Researcher: The target is a glyoxalase from Bacteroidota, possibly just one domain of it: MIKGLFETHIEVSNMEEAIAFYSNILNLELAHIDHPRRIAFLWLTPAKKAMLGLWEKPSPIQKRHFAFQCDLEFIRDSAVSWLEKNDLKPYNFLNNGSAEPMVFAWMPAIAIYFDDPDGNSLEFISMLEGQGLPELGVINYVDWLKITETIQKPT

The starting design is a 67-residue minibinder: SEPFTEEEKRKLARAFREYLDRRREAEANGGNPEEREEAREQLLESLRKIFPDASDDDLEKFARTFQ

Structure prediction before any mutation:
Amino acid sequence: MIKGLFETHIEVSNMEEAIAFYSNILNLELAHIDHPRRIAFLWLTPAKKAMLGLWEKPSPIQKRHFAFQCDLEFIRDSAVSWLEKNDLKPYNFLNNGSAEPMVFAWMPAIAIYFDDPDGNSLEFISMLEGQGLPELGVINYVDWLKITETIQKPT
Amino acid sequence: SEPFTEEEKRKLARAFREYLDRRREAEANGGNPEEREEAREQLLESLRKIFPDASDDDLEKFARTFQ
């Protein structure tokens, strides 16, 4: 039975520059380089439970999307400023000109997006506590807290 | 304090979704305080339909968290 996603890959235009981005900026651990095929494999946290493959291809590359699981506290408190400090441009799912993280109310989960140097769409995501409320759609975190305190209050 | 039923939660979520949409439109139209208050009044009307036995004071307290 399937237990999770173990490995996926994205295309990058320069493997060495991509390794520097994903290892040094995003702190992923380099696992292996297949030099003949120009593929770098990186461990996701925790090590040996999931992998990202960086496949070198000529420009323009085929852009893809995936999400990194992160702590709620990081996304809520730090991710926007952390991305900006690293010269990355955070954006939200609504792509509304704000960098504010958004909540997918049906999961529920909070998320923020940014691009790698080749334009692959990356995401930091964390599950939120409580019941999903699909009719809310996508909302900001402050409204999520106010509404869920109203609807899902403890005894 | 009693938990809401699943039906009550769905109705509340729809009412808040409608409120958030009206609030967003008011902000896009210049952030007029009157338009924001109209959005809150419509939320209160929706809450009265969901909880017809609740007092207006209780519903106002309930809605006050949305500014």
């Amino acid at each position: 039975m399937i237990k999770g996603l173990f490995e996926t890959h994205i295309e990058v235009s320069n493997m060495e520059e991509a390794i520097a981005f994903y290892s040094n900026i995003l702190n992923l651990e380099l696992a292996h380089i297949d030099h003949p095929r120009r593929i770098a494999f990186l461990w996701l946290t925790p090590a040996k439970k999931a992998m990202l493959g960086l496949w070198e291809k000529p420009s323009p590359i085929q852009k893809r999307h995936f999400a990194f699981q992160c702590d709620l506290e990081f996304i809520r408190d730090s991710a926007v400023s952390w991305l900006e400090k690293n010269d990355l441009k955070p954006y939200n799912f609504l792509n509304n000109g704000s960098a504010e993280p958004m909540v997918f109310a049906w999961m529920p989960a909070i998320a923020i997006y940014f691009d790698d140097p080749d334009g692959n769409s990356l995401e930091f995501i964390s599950m939120l506590e409580g019941q999903g409320l699909p009719e809310l759609g996508v909302i900001n975190y402050v409204d999520w807290l106010k509404i869920t305190e109203t609807i899902q209050k403890p005894t | 304090s009693e938990p809401f039923t699943e039906e009550e939660k769905r109705k509340l979520a729809r009412a808040f979704r409608e409120y958030l949409d009206r609030r967003r439109e008011a902000e896009a139209n210049g952030g007029n305080p009157e338009e924001r208050e109209e959005a809150r009044e419509q939320l209160l009307e929706s809450l009265r339909k969901i909880f017809p036995d609740a007092s207006d004071d209780d519903l106002e307290k309930f809605a006050r968290t949305f500014q």

Where does it sit?

Modeller: Its first helix lies along the target's hydrophobic L136, I139, I147 and I151, with salt bridges to E135 and D143. Its C-terminal end meets K146 and T150. Residues numbered above 67 always belong to the target. All structures and binding effects here are computed, with nothing measured in an assay.

Researcher: What does R10K+L12F+R23L do?

Modeller: It is predicted to bind more weakly than the starting design. In the first helix, K10 keeps the contact with target E135, and F12 reaches I147 as well as I151, but F16 loses T150 and I151. Uncharged L23 also forfeits the salt bridge to D143, a plausible cost.

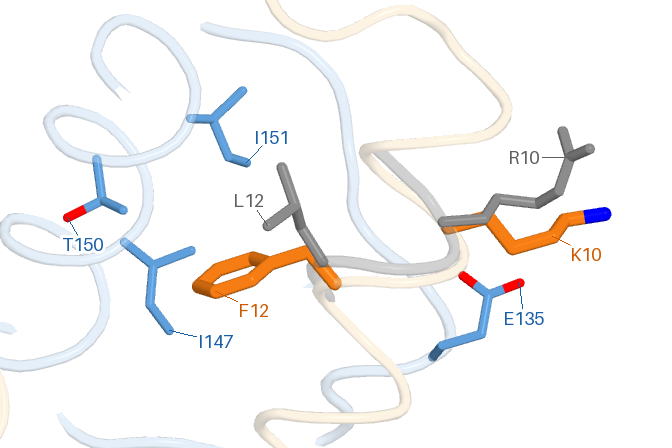
L12F and R10K near E135, I147 and I151, with old side chains gray, new ones orange and target residues blue. In every panel, a dashed line is a polar contact in that particular model; some don't hold up in repeat predictions, and the text doesn't count them.

Researcher: And F16E+R23Q+T65Q?

Modeller: The modelled interface deteriorates sharply, leaving no reliable placement of the binder. F16 lay against target I147, T150 and I151, a largely nonpolar surface likely to disfavor glutamate. Glutamine at 23 also removes the charge that paired with D143.

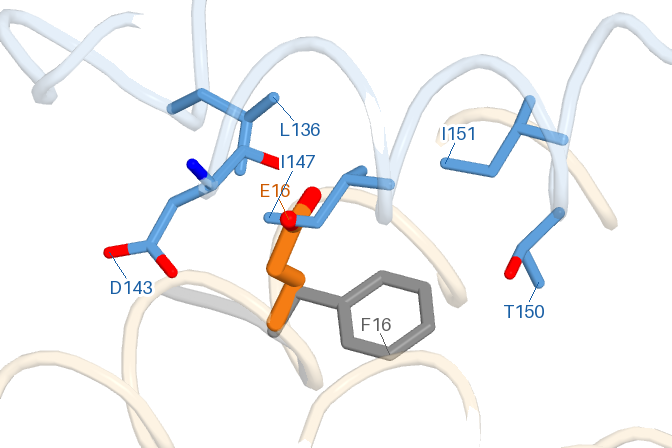
F16E laid onto the earlier pose, near I147, T150 and I151.

Researcher: What about E2D+F4Y+A13V?

Modeller: Predicted binding is greatly reduced. In the N-terminal loop, D2 grazes target I151, and Y4 adds T150 to its I151 contact. V13 still meets L136, but the hydrogen bonds from E6 and K9 to Q131 disappear. Valine's branching close to the backbone may suit this helix poorly.

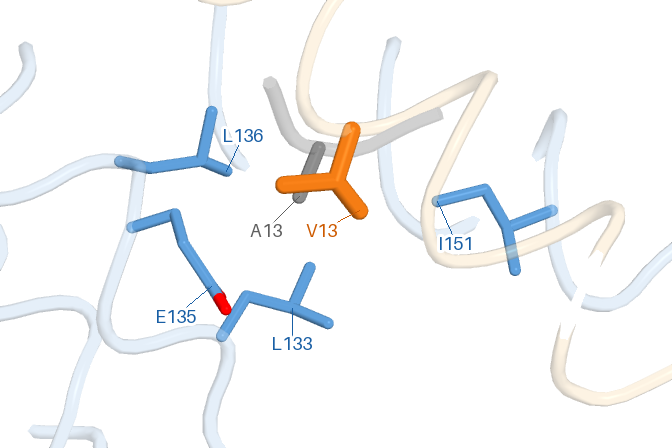
A13V beside L133, E135, L136 and I151.

Researcher: How does F4L+K9H+L12G fare?

Modeller: It is predicted to be strongly deleterious, and its position on the target is uncertain. All three original side chains touched target I151. Shrinking them probably uncovers that isoleucine, while glycine can also destabilize the helix.

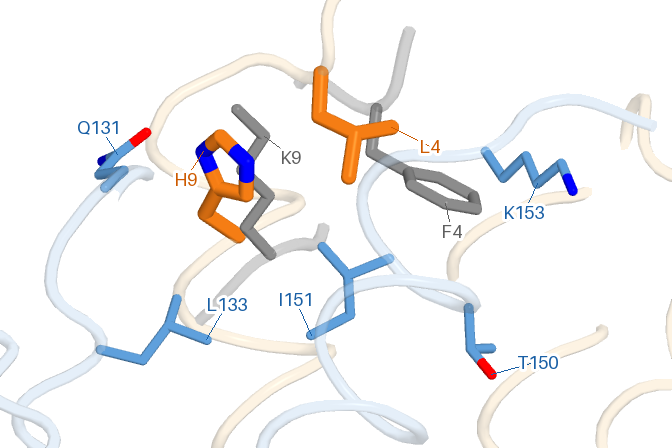
K9H and F4L near Q131 and I151.

Researcher: And R14K+R17M+F66H?

Modeller: This variant is predicted to bind much more weakly. K14 loses the salt bridge to target E135, though R10 forms one. M17 touches L136, I139 and I147, but its side chain cannot donate arginine's hydrogen bonds to the backbone of L136 and V138. H66 leaves K146 and I147 for T150.

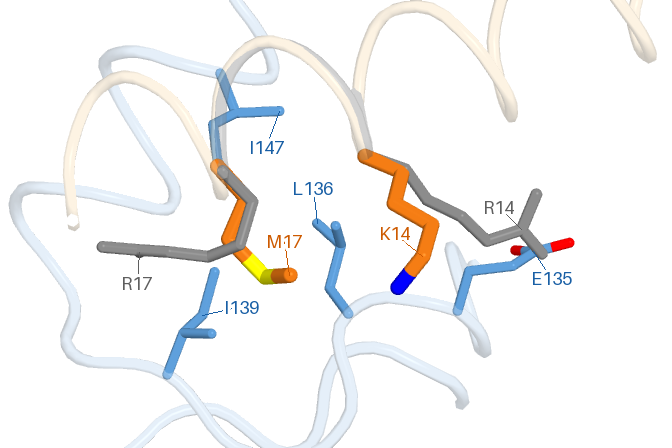
R17M and R14K near E135, L136, I139 and I147, with the old binder laid onto the new pose.

Researcher: What happens with R17K+A54R+T65I?

Modeller: The modelled interface improves, making this the best design so far. K17 rests against target E135 and L136 without arginine's backbone hydrogen bonds, and loop residue R54 only brushes T155. I65 trades a backbone hydrogen bond to K146 for packing, while F66 loses K146. Isoleucine may suit that lysine's hydrocarbon stem, but no replacement can be credited alone.

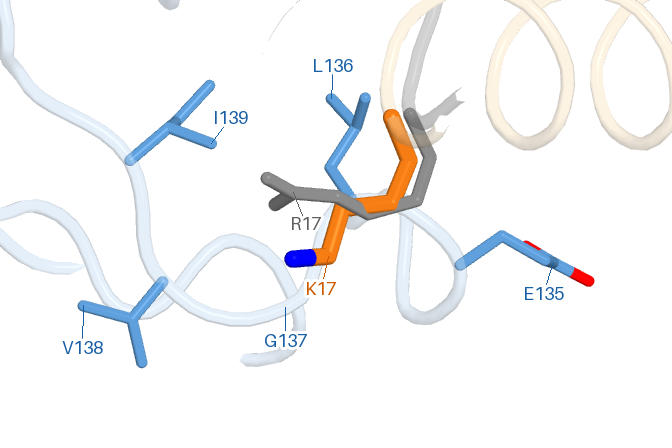
R17K beside the target stretch from E135 to I139.

Researcher: What does F4Y+E6S+F66Y do on that background?

Modeller: Predicted binding is sharply reduced, with no trustworthy arrangement of the complex. F4 touched target I151 and T155, F66 touched D143 and I147, and E6 hydrogen-bonded to Q131. The added tyrosine hydroxyls may be hard to accommodate beside the isoleucines.

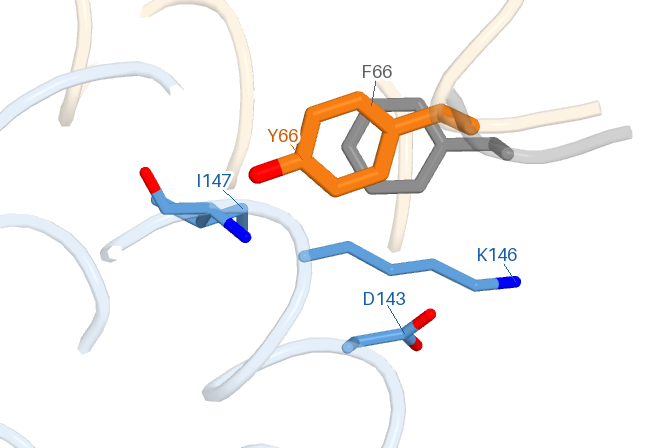
F66Y laid onto the earlier pose, near D143, K146 and I147.

Researcher: And E6P+K9L+A13L?

Modeller: It is predicted to bind more tightly and becomes the best design so far. Both hydrogen bonds to target Q131 go, but L9 retains I151, and L13 spans L133, E135 and L136, where alanine reached only L136. K17 now bonds to the backbone of L136 and V138, and R24 meets L94. Fuller hydrophobic coverage probably outweighs the lost Q131 bonds, and proline is often tolerated at a helix's start.

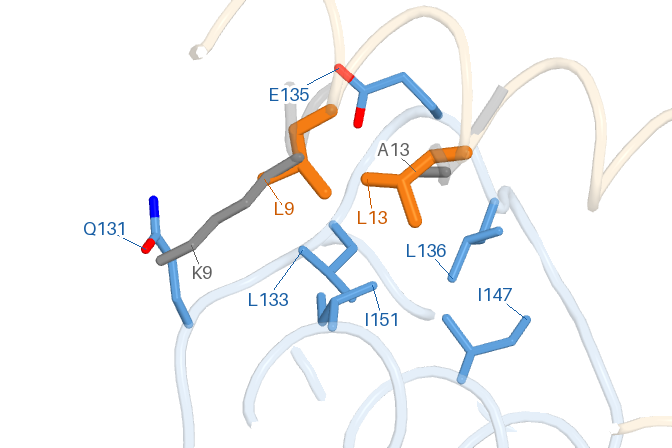
A13L and K9L near L133, L136 and I151.

Researcher: What about G31N+D57E+D58E?

Modeller: The combination is predicted to be about neutral, so it is not kept. Loop position 31 and third-helix positions 57 and 58 have no lasting contact with the target before or after, and the charges are preserved.

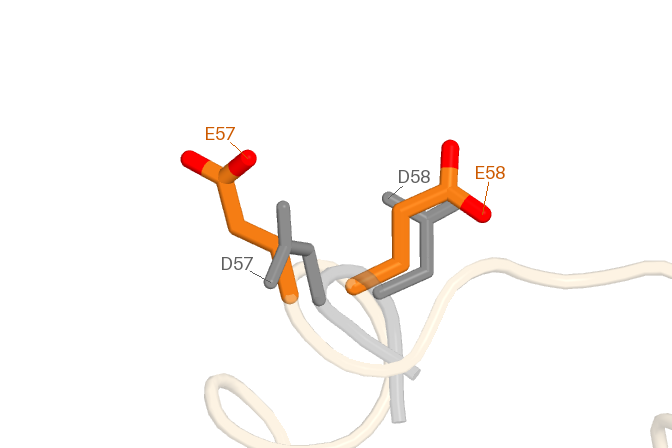
D58E and D57E, with no target residue close enough to draw.

Researcher: How does S1R+F4V+R23A compare?

Modeller: Predicted binding is reduced. S1 touched target T155 and bonded to its backbone, F4 covered I151, and R23 paired with D143. None of the new residues keeps those contacts; valine and alanine are probably too short.

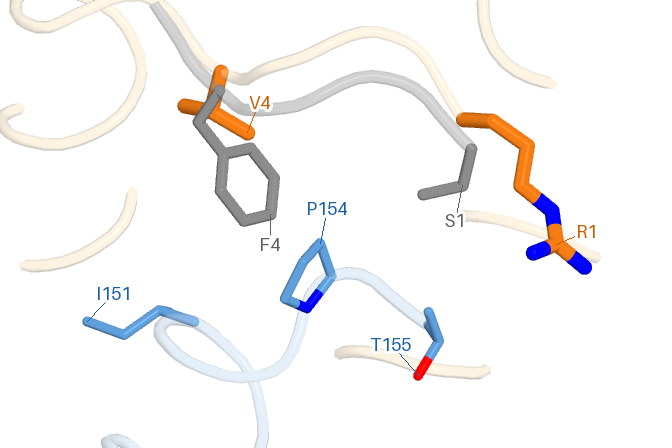
S1R and F4V near I151, P154 and T155.

Researcher: And K17R+L20R+R23K?

Modeller: The modelled interface deteriorates severely, and no dependable binding position emerges. The replacements at 17 and 23 keep their charge, whereas R20 puts a bulky cation where leucine lay against target I139 and D143. That is my main suspect, despite the nearby aspartate.

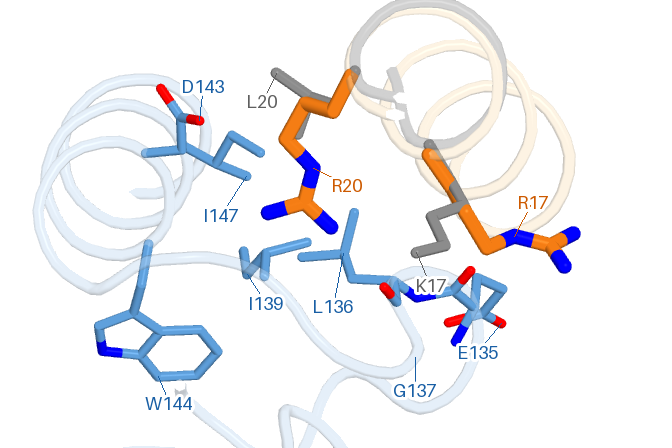
K17R and L20R laid onto the earlier pose, near L136, I139 and D143.

Researcher: What does L9F+L13I+I65E do?

Modeller: It is predicted to bind far more weakly. F9 adds target L133 and I13 adds I147, yet F4 loses I151 and K17 loses its bond to L136. E65 abandons isoleucine's contacts with K146, I147 and T150, suggesting that this spot favors nonpolar packing over a charge complementary to K146.

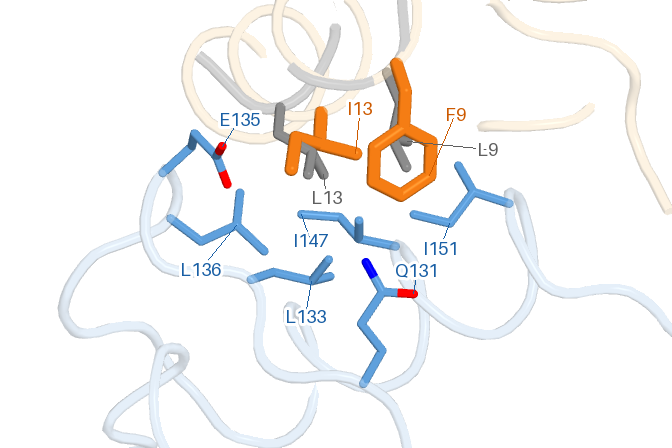
L13I and L9F near L133, L136, I147 and I151.

Researcher: And R14N+L20Q+R24E?

Modeller: These are predicted to be highly deleterious together, leaving the binder's placement unresolved. The original helix residues touched target E135, I139 with D143, and L94, respectively. Asparagine shortens the reach to E135, glutamine puts a polar group by I139, and glutamate reverses a charge; any could contribute.

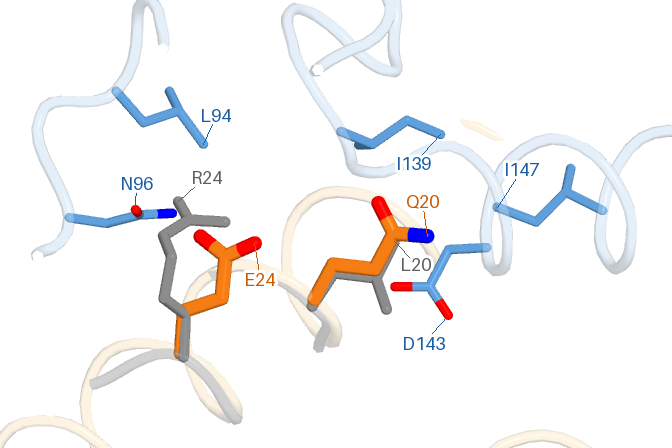
L20Q and R24E laid onto the earlier pose, near L94, I139 and D143.

Researcher: What about L20M+R23L+I65V?

Modeller: Predicted binding is heavily reduced. M20 keeps leucine's contacts and adds target I147, but the smaller V65 loses I147, and L23 cannot pair with D143. K17's backbone bonds and R24's contact with L94 also vanish, so the nonpolar replacements seem not to make up for the lost polar anchors.

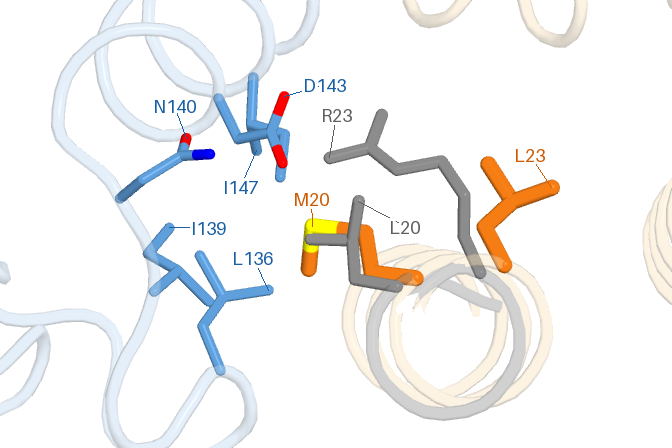
L20M and R23L near I139, D143 and I147.

Researcher: How does F16M+E35L+E38Q fare?

Modeller: The variant is predicted to bind more weakly. M16 still touches target I147, and positions 35 and 38 in the second helix remain out of contact. However, I65 loses I147 and K17 loses its backbone bonds. A rigid ring at 16 may support those contacts better than flexible methionine.

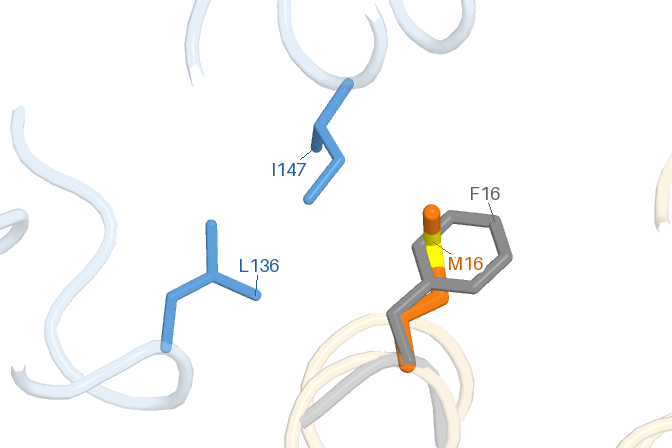
F16M beside L136 and I147.

Researcher: And F4Y+K17R+L20A?

Modeller: The modelled interface deteriorates markedly, with no credible docking position. Alanine probably leaves a gap where L20 met target I139 and D143, and Y4 again brings a hydroxyl toward I151. R17 bonded well to the target backbone in the starting design, making it a less obvious cause.

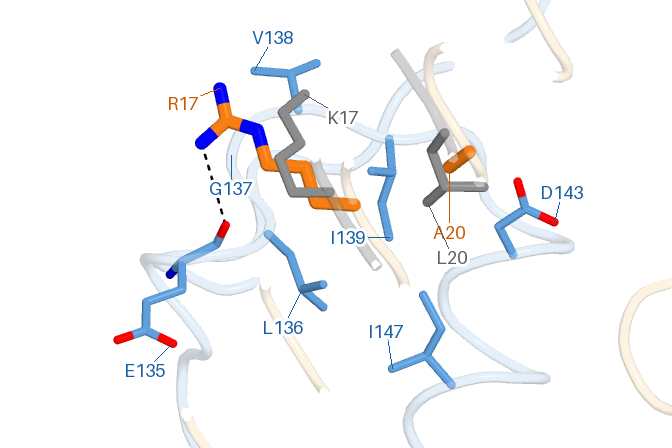
K17R and L20A near L136, V138, I139 and D143.

Researcher: What happens with R10I+I65S+Q67I?

Modeller: Predicted binding is much reduced. I10 only skims target E135, and I67 loses glutamine's faint contact with K146. Small, polar S65 leaves I147 and merely grazes K146, T150 and K153, again suggesting a need for hydrophobic bulk there. K17's backbone bonds go too.

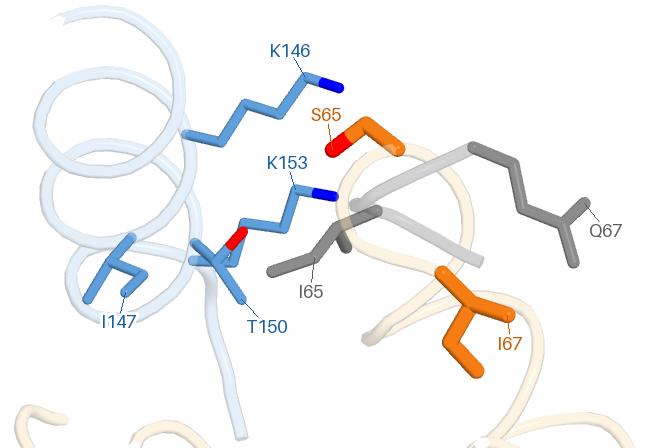
I65S and Q67I near K146, I147, T150 and K153.

Researcher: And R10N+L13V+F66K?

Modeller: It is predicted to be severely deleterious, and the complex has no convincing geometry. R10 touched target E135, L13 covered L133 through L136, and F66 met D143 and I147. Valine has less reach than leucine, and lysine brings a charge toward I147, so hydrophobic coverage probably suffers at both spots.

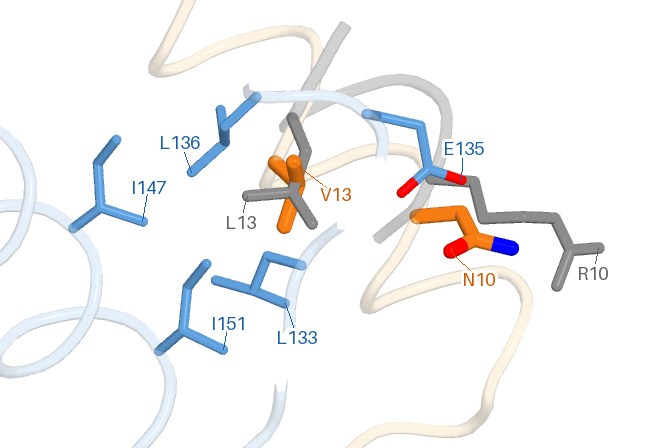
L13V and R10N near L133, E135 and L136.

Researcher: What does S55P+F62L+Q67D do?

Modeller: Predicted binding is improved, and all three replacements are kept. P55 stays off the target, L62 touches T150 more lightly than phenylalanine did, and D67 still just grazes K146. F66 gains a backbone hydrogen bond to K146, while R10 loses E135 and K17 loses V138. These contacts do not clearly explain the gain; proline might stiffen the loop before the third helix.

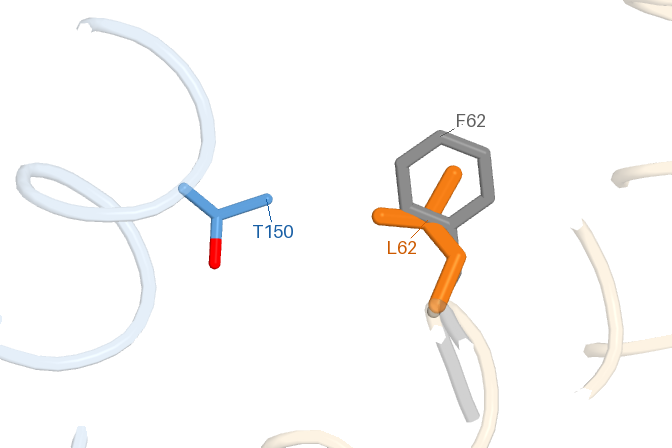
F62L beside T150.

Researcher: Which design is best overall?

Modeller: That last variant, which is predicted to bind far more tightly than the start and has a confidently modelled interface. It carries E6P+K9L+A13L+R17K+A54R+S55P+F62L+T65I+Q67D.

Its sequence is: SEPFTPEELRKLLRAFKEYLDRRREAEANGGNPEEREEAREQLLESLRKIFPDRPDDDLEKLARIFD

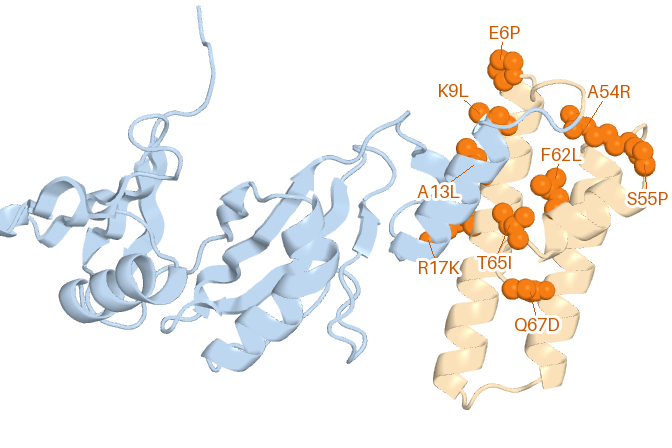
The final complex, with the target pale blue, the binder pale orange and side chains that differ from the start as orange spheres.

Researcher: So what does this target want from a binder?

Modeller: The predictions favor a hydrophobic strip: binder F4 and L9 against target I151, L13 over L133 and L136, F16 against I147, and L20 beside D143. At the C-terminal end, they favor bulky, nonpolar I65 and F66 around K146 and I147. Polar anchors flank the strip, with K17 bonding to the L136 backbone, R23 pairing with D143, and the binder's N-terminus bonding to T155. R14 and R24 add contacts with E135 and L94, whereas the Q131 bonds appear dispensable.

The predictions argue against charged or small side chains in the strip, tyrosine at 4, valine or isoleucine at 13, and giving up R23. Because the replacements always come in groups, each of these preferences is an inference.